Engineer: The target is a DUF1273 domain-containing protein from Eubacteriales: MERETTCCFTGHRPDKLPWGEQEEDPRCLALKRKLADALERAFQDGYRHFISGMARGADLYFAEAVLKLRESYPEITLEGARPYEGQASGWPAAEQQRYWKILDQCNYETLVQHRYNRGCMMRRNRYMVDRSKRIIVVYDGGPGGGTAQTLSYAMKQGLEQEILPVE

The starting antibody Fv, with heavy (HC) and light (LC) chains each numbered sequentially, is: VH: QVQLVQSGAEVKKPGSSVKVSCKASGYTFTSYFMHWVRQAPGQGLEWIGVIDPKYGGTAYNQKFKGRATITADKSTSTAYMELSSLRSEDTAVYYCARDTYSPVSGEDTDGVWGQGTLVTVSS VL: QIQLTQSPSSLSASVGDRVTITCSASSSSNDFYWYQQKPGKAPKAWIYKTSNLQSGVPSRFSGSGSGTDYTLTISSLQPEDFATYYCQQLGNGEYTFGGGTKVEIK

A model of the two together, with the target as the first chain:
């Protein structure tokens, strides 16, 4: 896939989202609307390939929003970038089913490494950023954490940023 | 002159379903979420749920999940709320209400409510 | 679930009185809304995001609060202010309304 038309995503896990796991919260619906609008803009700007890190929380919202947009624009492709084979193995059963359902629908699946180690999440994040021209970020503005680190790296690499604040 | 105009009153038997409509005019229908709220006689307000009319996403009060279905038709600028398995305690005035917040602009505006639809469930 | 405790449930006051209605949430919130409802009518949006008056709301109305405690104040009560007032916030994954405060003019 060409870097010039590739958009990746980074965002908070449930522990940093105001609604946690409660996706029926209207604030979650508002975020999903912002994601859908951001993806529509990315498509109109010429982006065709989208990469999710497949983490619990916003990464899955993003992946599902890409799959929905692909129904309208079949030239869109989704890639699931997995940091290691066991990424979802400790998740609740419904979330594991959601994870595999998304991956079954991906155009591409990239396994960054087979086994977990401390650096696997960072390597996955760098894989996505290095192959992308734009990054969409679901971010609360707080210092530290994986989302902040990935955004910092993306800025250093010159990616266009679209930040969707969590309110 | 933003307006929300709802369908007329309905009388229903227990166990049946009702579908209330809410036609919006005077603004861009897909720019604001639409809420449904009910008020039983002599009681306060109870939130049922909300829809994003652009993409069809919904969120529901857990009390109504499985019985309430909120939909929108962009082509007619109309939102719908259907409540199934009706009981006498579902007798209420049902309102549609436009959210004050727009996720498109990120800014708040005036809230607008429909005139209400009385649904009577007689046993 | 977040509970909104609205006080008082009713009150009677004279024209010109200062009236304060309180609403307490069981947990902290950043956004708070107020609605006015007259008998037989749909509710009207009145105050949004704690302190912002909707269009056409008289300046004698004000809203304030932070954290868990919020107020609606009428600085000089008028006869047309007879109504029931409801507070609202987003709590625990759903919008929640207070029980209402009926304001009666003596």
């Amino acid at each position: 896939m060409e870097r010039e038309t590739t958009c990746c995503f980074t965002g908070h896990r449930p522990d940093k989202l105001p609604w946690g796991e409660q996706e029926e919260d209207p604030r979650c619906l508002a975020l999903k609307r912002k994601l859908a609008d951001a993806l529509e803009r990315a498509f109109q700007d010429g982006y065709r390939h989208f990469i999710s890190g497949m983490a619990r929380g916003a990464d899955l919202y993003f992946a599902e929003a890409v799959l929905k947009l692909r129904e309208s624009y079949p030239e869109i492709t989704l890639e699931g970038a997995r940091p290691y084979e066991g990424q979802a193995s400790g998740w609740p059963a419904a979330e594991q089913q959601r994870y595999w359902k998304i991956l079954d629908q991906c155009n591409y699946e990239t396994l960054v490494q087979h086994r977990y180690n401390r650096g696997c999440m960072m390597r996955r994040n760098r894989y996505m950023v290095d192959r992308s021209k734009r990054i969409i970020v679901v971010y609360d503005g707080g210092p530290g954490g994986g989302t902040a680190q990935t955004l910092s790296y993306a800025m250093k690499q010159g990616l266009e940023q679209e930040i969707l604040p969590v309110e | 002159q933003v307006q929300l105009v709802q369908s007329g009153a309905e009388v229903k038997k227990p166990g049946s379903s009702v579908k209330v409509s809410c036609k919006a005019s005077g603004y861009t229908f897909t720019s604001y979420f639409m809420h449904w709220v009910r008020q039983a006689p002599g009681q306060g307000l109870e939130w049922i749920g909300v829809i994003d009319p652009k993409y069809g996403g919904t969120a529901y009060n857990q009390k109504f999940k499985g019985r309430a279905t909120i939909t929108a038709d962009k082509s007619t600028s109309t939102a719908y709320m259907e409540l199934s398995s009706l009981r006498s305690e579902d007798t209420a005035v049902y309102y549609c209400a436009r959210d004050t917040y727009s996720p498109v602009s990120g800014e708040d505006t005036d809230g607008v409510w429909g005139q209400g639809t009385l649904v009577t469930v007689s046993s | 679930q977040i509970q909104l405790t609205q006080s008082p449930s009713s009150l009677s006051a004279s024209v010109g009185d200062r009236v304060t209605i309180t609403c307490s949430a069981s947990s902290s919130s950043n956004d708070f809304y107020w609605y006015q409802q007259k008998p037989g009518k749909a509710p009207k949006a009145w105050i949004y995001k704690t302190s912002n008056l909707q269009s056409g709301v008289p300046s004698r109305f004000s809203g304030s609060g932070s954290g868990t405690d919020y107020t609606l104040t009428i600085s000089s009560l008028q006869p047309e202010d007879f109504a029931t007032y409801y507070c609202q916030q987003l709590g625990n994954g759903e919008y929640t309304f207070g029980g209402g405060t009926k304001v009666e003019i003596k």

Analyst: All structures and binding changes here are computed predictions, not experimental observations.

Engineer: How does the variant with HC Y55W, T100R and V104T fare?

Analyst: It ranks far lower than the starting design, our reference. In CDR-H2, HC Tyr55 lies against target Arg33, Ala36 and Asp37 and hydrogen-bonds to Asp37. In CDR-H3, HC Thr100 has no stable contact and HC Val104 only grazes the target. The variant cannot be placed reliably, so no single edit takes the blame.

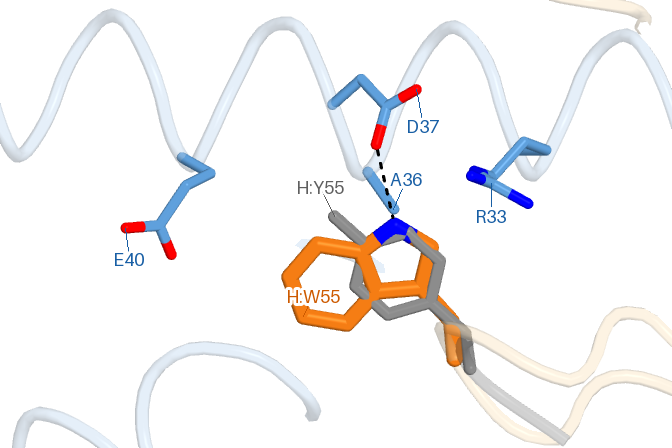
HC Y55W is shown with target Arg33, Ala36, Asp37 and Glu40, the old side chain gray, the new orange and the target residues blue. Dashes in these pictures mark polar contacts in a single prediction; the text goes by what most predictions agree on, which may be fewer bonds.

Engineer: What about HC D52Q and G57L with LC G93M?

Analyst: Predicted binding is much worse, with no dependable pose. Neutral glutamine cannot keep HC Asp52's salt bridge to target Arg33. HC Gly57 brushes target Leu29, and the LC Gly93 backbone hydrogen-bonds to target Asp25, so added bulk at either glycine could also hurt.

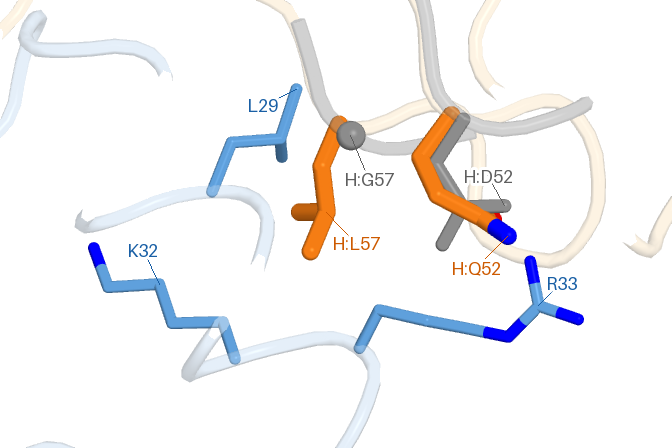
HC G57L and D52Q are overlaid on the reference pose beside target Leu29, Lys32 and Arg33.

Engineer: And HC S31Q, Y55S and T58S?

Analyst: That variant underperforms badly in silico, and its placement is uncertain. HC Ser31 and Thr58 only skim target Arg33 and Leu29, respectively. Losing the HC Tyr55 ring from the target helix is a plausible cause, though it isn't isolated.

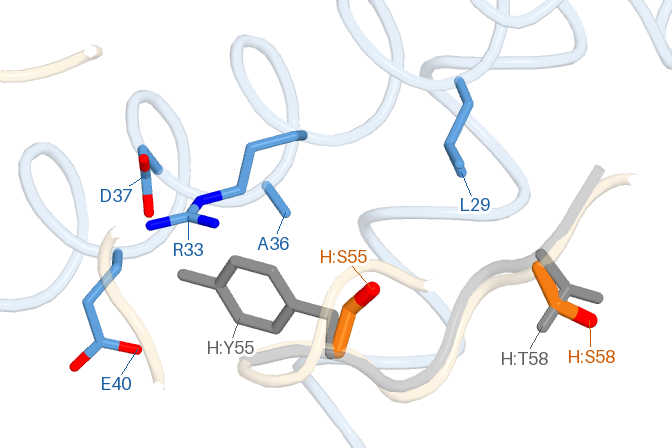
HC Y55S and T58S are overlaid on the reference pose near target Leu29, Arg33, Ala36 and Asp37.

Engineer: What does HC A59L do alone?

Analyst: It is predicted to be very harmful. HC Ala59, in CDR-H2, sits against target Glu24 and Pro26. No convincing pose emerges with leucine, suggesting that this spot fits a methyl group but not a bulky branched chain.

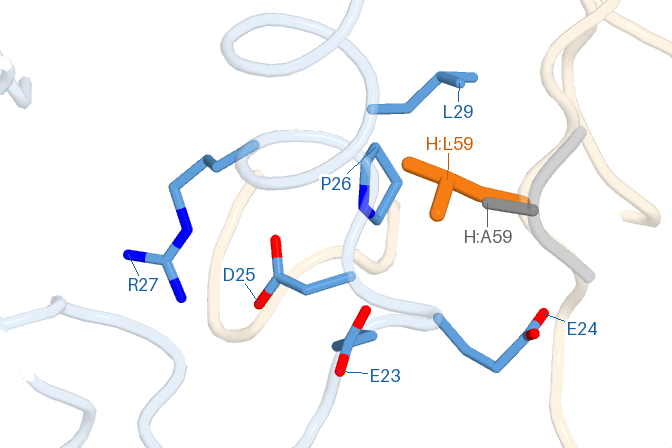
HC A59L is overlaid on the reference pose near target Glu24, Asp25 and Pro26.

Engineer: How about HC F33L and K54R with LC Y95W?

Analyst: They rank far below the reference. HC Phe33, in CDR-H1, covers target Leu29, Ala30 and Arg33. HC Lys54 forms a salt bridge with target Asp37, and LC Tyr95 rests on target Pro26. Each edit keeps the general chemistry, so shape may matter, but without a trustworthy pose the cause stays open.

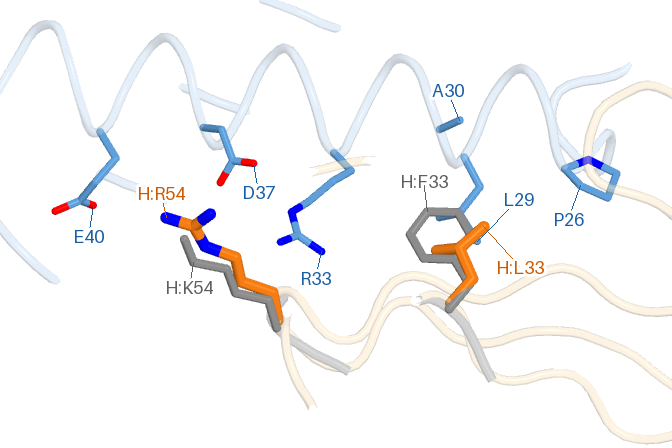
HC F33L and K54R are overlaid on the reference pose with target Leu29, Ala30, Arg33 and Asp37.

Engineer: And HC F33Q and K54H with LC E94L?

Analyst: This variant is predicted to bind far worse, and its position is unresolved. Glutamine puts a polar group where HC Phe33 offers a hydrophobic face, while the shorter, mostly neutral histidine probably loses the salt bridge to target Asp37. LC Glu94 hardly reaches target Pro26, but its edit may contribute too.

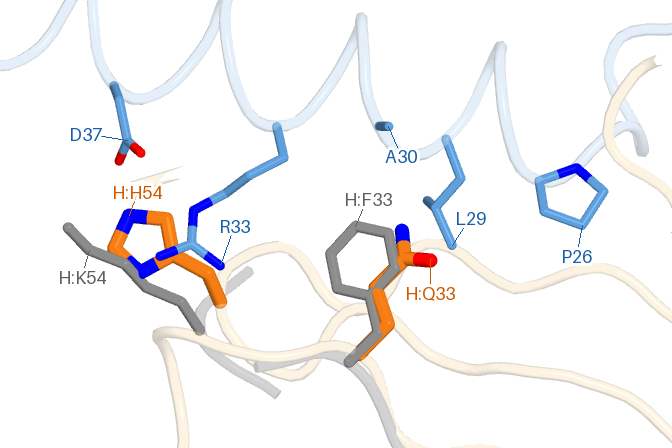
HC F33Q and K54H are overlaid on the reference pose with target Leu29, Ala30, Arg33 and Asp37.

Engineer: What happens with HC T30Y?

Analyst: It ranks lower. This CDR-H1 position hydrogen-bonds to target Arg33 through its backbone with either side chain, so the contacts don't explain the drop.

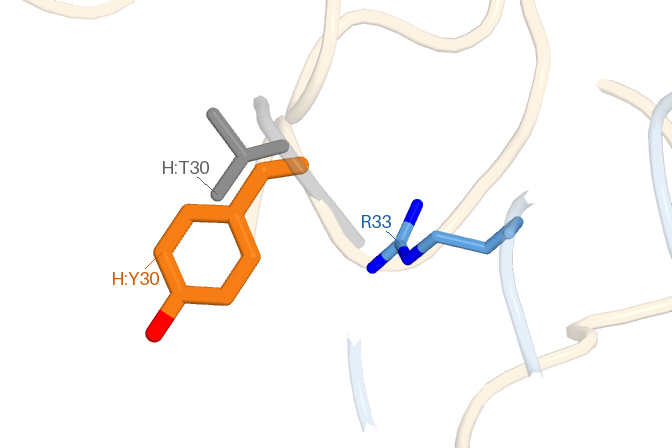
HC T30Y is shown beside target Arg33.

Engineer: What about HC E107V?

Analyst: It ranks far higher and becomes the reference. Neither residue at this CDR-H3 position holds a contact with the target, although HC Gln62 gains a hydrogen bond to target Glu24 elsewhere. Removing a negative charge might reshape the loop or ease repulsion from the target's acidic residues, but that is conjecture.

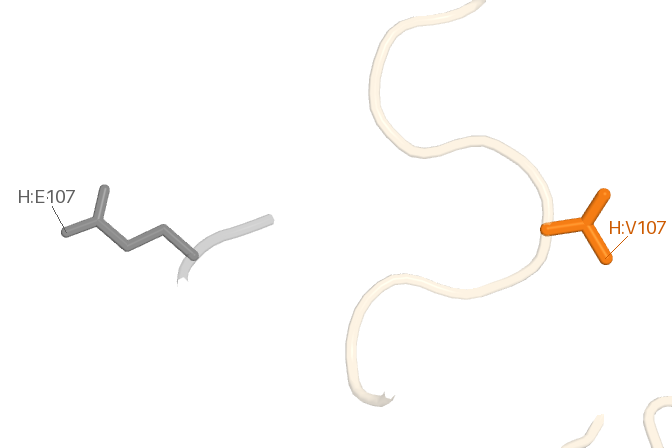
HC E107V is shown with the old binder overlaid on the new pose and no target residue close enough to draw.

Engineer: Keeping that edit, what does LC F32M do?

Analyst: It is predicted to be harmless but no help, so the reference stays. This CDR-L1 position has no lasting target contact before or after. The bond from HC Gln62 to target Glu24 disappears, suggesting that it matters little.

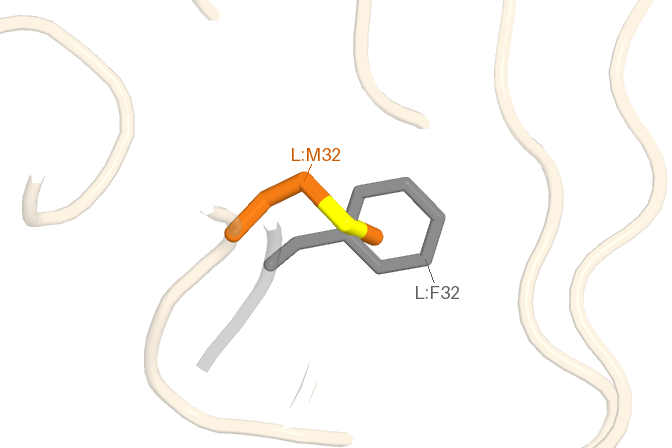
LC F32M is shown with no target residue close enough to draw.

Engineer: And HC D52E?

Analyst: Predicted binding falls sharply. HC Asp52 nestles against target Arg33 and pairs with its charge, whereas glutamate yields no reliable pose. The charge is unchanged, so the extra methylene probably spoils a close geometric fit.

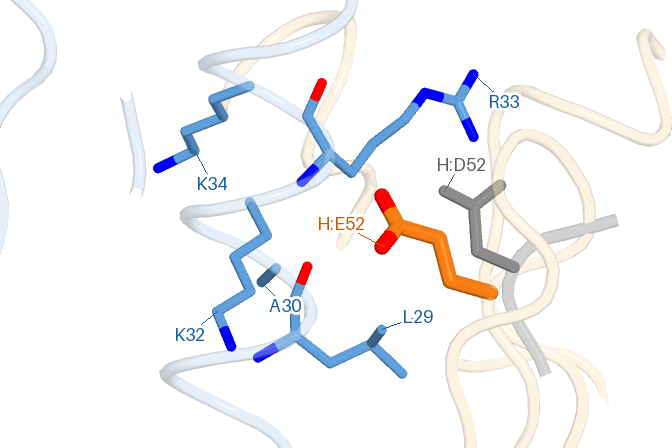
HC D52E is overlaid on the reference pose near target Leu29, Ala30 and Arg33.

Engineer: How do HC T30Q and P103G with LC L90P fare?

Analyst: They underperform in silico. HC Gln30 keeps the backbone bond to target Arg33. HC Pro103 has no stable contact in this reference, and glycine only grazes target Ala30 and Lys34. In CDR-L3, proline loses LC Leu90's packing against target Pro26 and Arg27. Elsewhere, HC Ala59 shifts from target Pro26 to Glu24, which gains contacts with HC Tyr60 and Lys65 but loses HC Gln62. Poorer coverage of target Pro26 may be the cost, though the edits aren't separated.

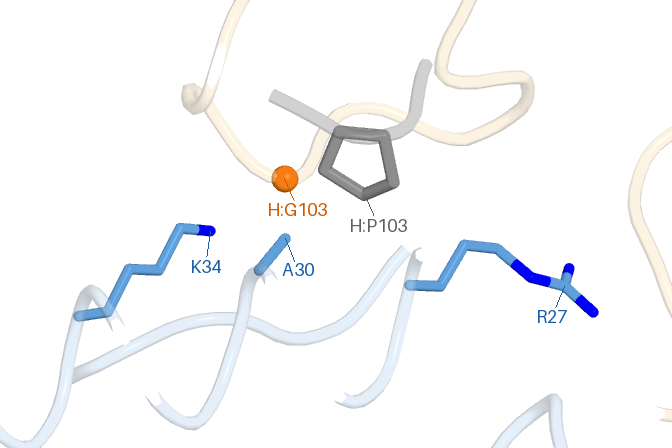
HC P103G is shown with target Arg27, Ala30 and Lys34.

Engineer: What about HC P103F and V104T with LC F32M?

Analyst: This variant is predicted to bind better, and all three edits enter the reference. Unlike the proline, HC Phe103 lies against target Ala30, Arg33 and Lys34, where a ring can cover the alanine methyl and the hydrocarbon stems of the basic residues. The other edited positions still make no steady contact, and HC Gln62 loses its bond to target Glu24. The new packing is a plausible explanation, but the gain belongs to the combination.

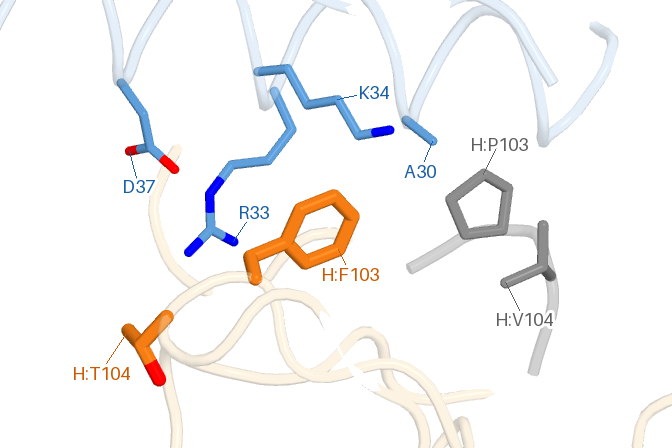
HC P103F and V104T are shown near target Ala30, Arg33, Lys34 and Asp37, with the old binder overlaid on the new pose.

Engineer: From there, what do HC Y55W and Y101W with LC Q54A do?

Analyst: They rank about level and aren't kept. HC Trp55 preserves the tyrosine's packing and hydrogen bond to target Asp37, and also reaches target Glu40, which gains a salt bridge with HC Lys54. However, HC Trp101 loses the tyrosine's contact with target Lys34, and HC Val50 leaves target Pro26. LC position 54 stays disengaged. Gains and losses may cancel, and HC Trp55 appears tolerable here.

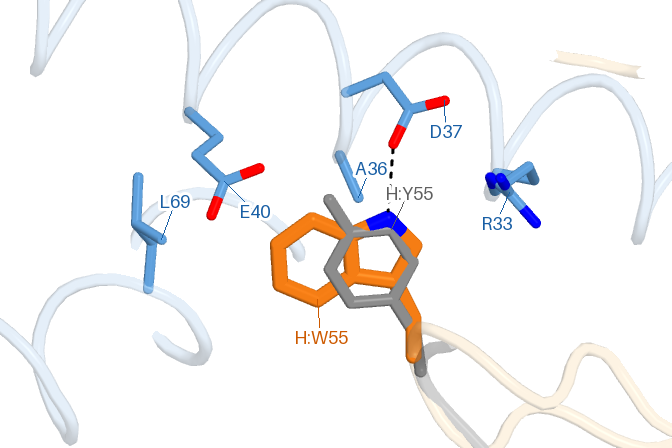
HC Y55W is shown with target Arg33, Ala36, Asp37 and Glu40.

Engineer: And LC N30G?

Analyst: It is predicted to be harmful. Neither residue engages the target steadily, so contacts offer no explanation. Glycine might make CDR-L1 too flexible.

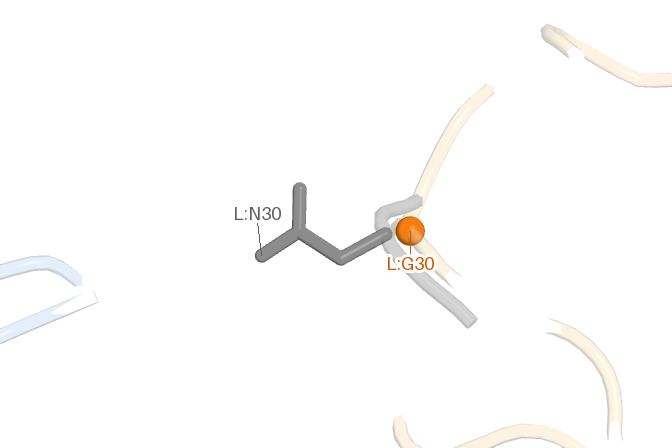
LC N30G is shown with no target residue close enough to draw.

Engineer: How does HC S105L fare?

Analyst: It ranks lower. Neither serine nor leucine has a stable target contact, but HC Tyr101 loses its packing against target Lys34, perhaps because CDR-H3 rearranges.

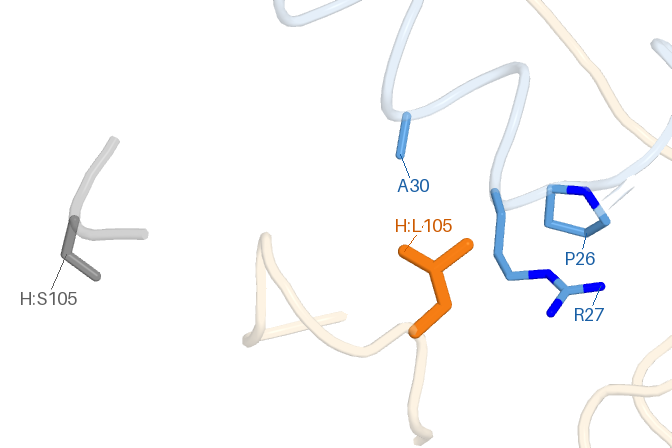
HC S105L is shown near target Pro26, Arg27 and Ala30, with the old binder overlaid on the new pose.

Engineer: Which design is best overall?

Analyst: The one carrying HC P103F, V104T and E107V with LC F32M, which ranks far above the start and has a confidently modelled interface: VH: QVQLVQSGAEVKKPGSSVKVSCKASGYTFTSYFMHWVRQAPGQGLEWIGVIDPKYGGTAYNQKFKGRATITADKSTSTAYMELSSLRSEDTAVYYCARDTYSFTSGVDTDGVWGQGTLVTVSS VL: QIQLTQSPSSLSASVGDRVTITCSASSSSNDMYWYQQKPGKAPKAWIYKTSNLQSGVPSRFSGSGSGTDYTLTISSLQPEDFATYYCQQLGNGEYTFGGGTKVEIK

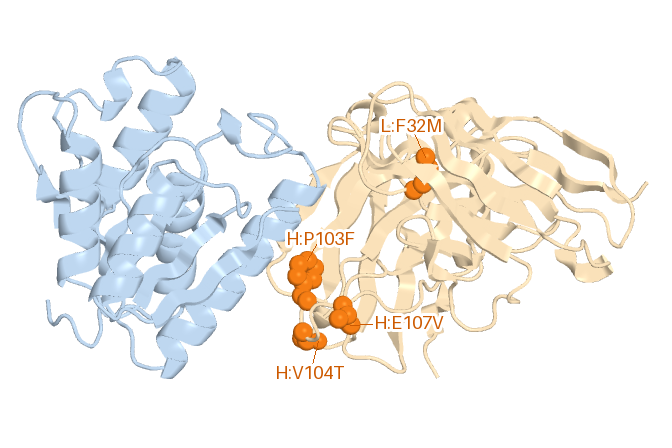
The final complex is shown with the target pale blue, the binder pale orange and the side chains that differ from the start as orange spheres.

Engineer: What does this target want from a binder?

Analyst: The predictions favor aromatic packing along the target helix from Leu29 to Asp37, supplied by HC Phe33, Tyr55, Tyr101 and Phe103. Within that patch, they favor the short acidic HC Asp52 against target Arg33, with basic HC Lys54 and a hydrogen-bonding ring at HC position 55 facing target Asp37. Target Pro26 is enclosed by HC Trp47, Val50 and the small Ala59, plus LC Leu90 and Tyr95. Backbone bonds join HC Thr30 to target Arg33 and LC Gly93 to target Asp25.

Single edits give the firmest advice: prefer valine to glutamate at HC position 107, and avoid lengthening HC Asp52 or adding bulk at HC Ala59. HC T30Y, HC S105L and LC N30G are also disfavored, so side chains without a steady target contact are not automatically free to change.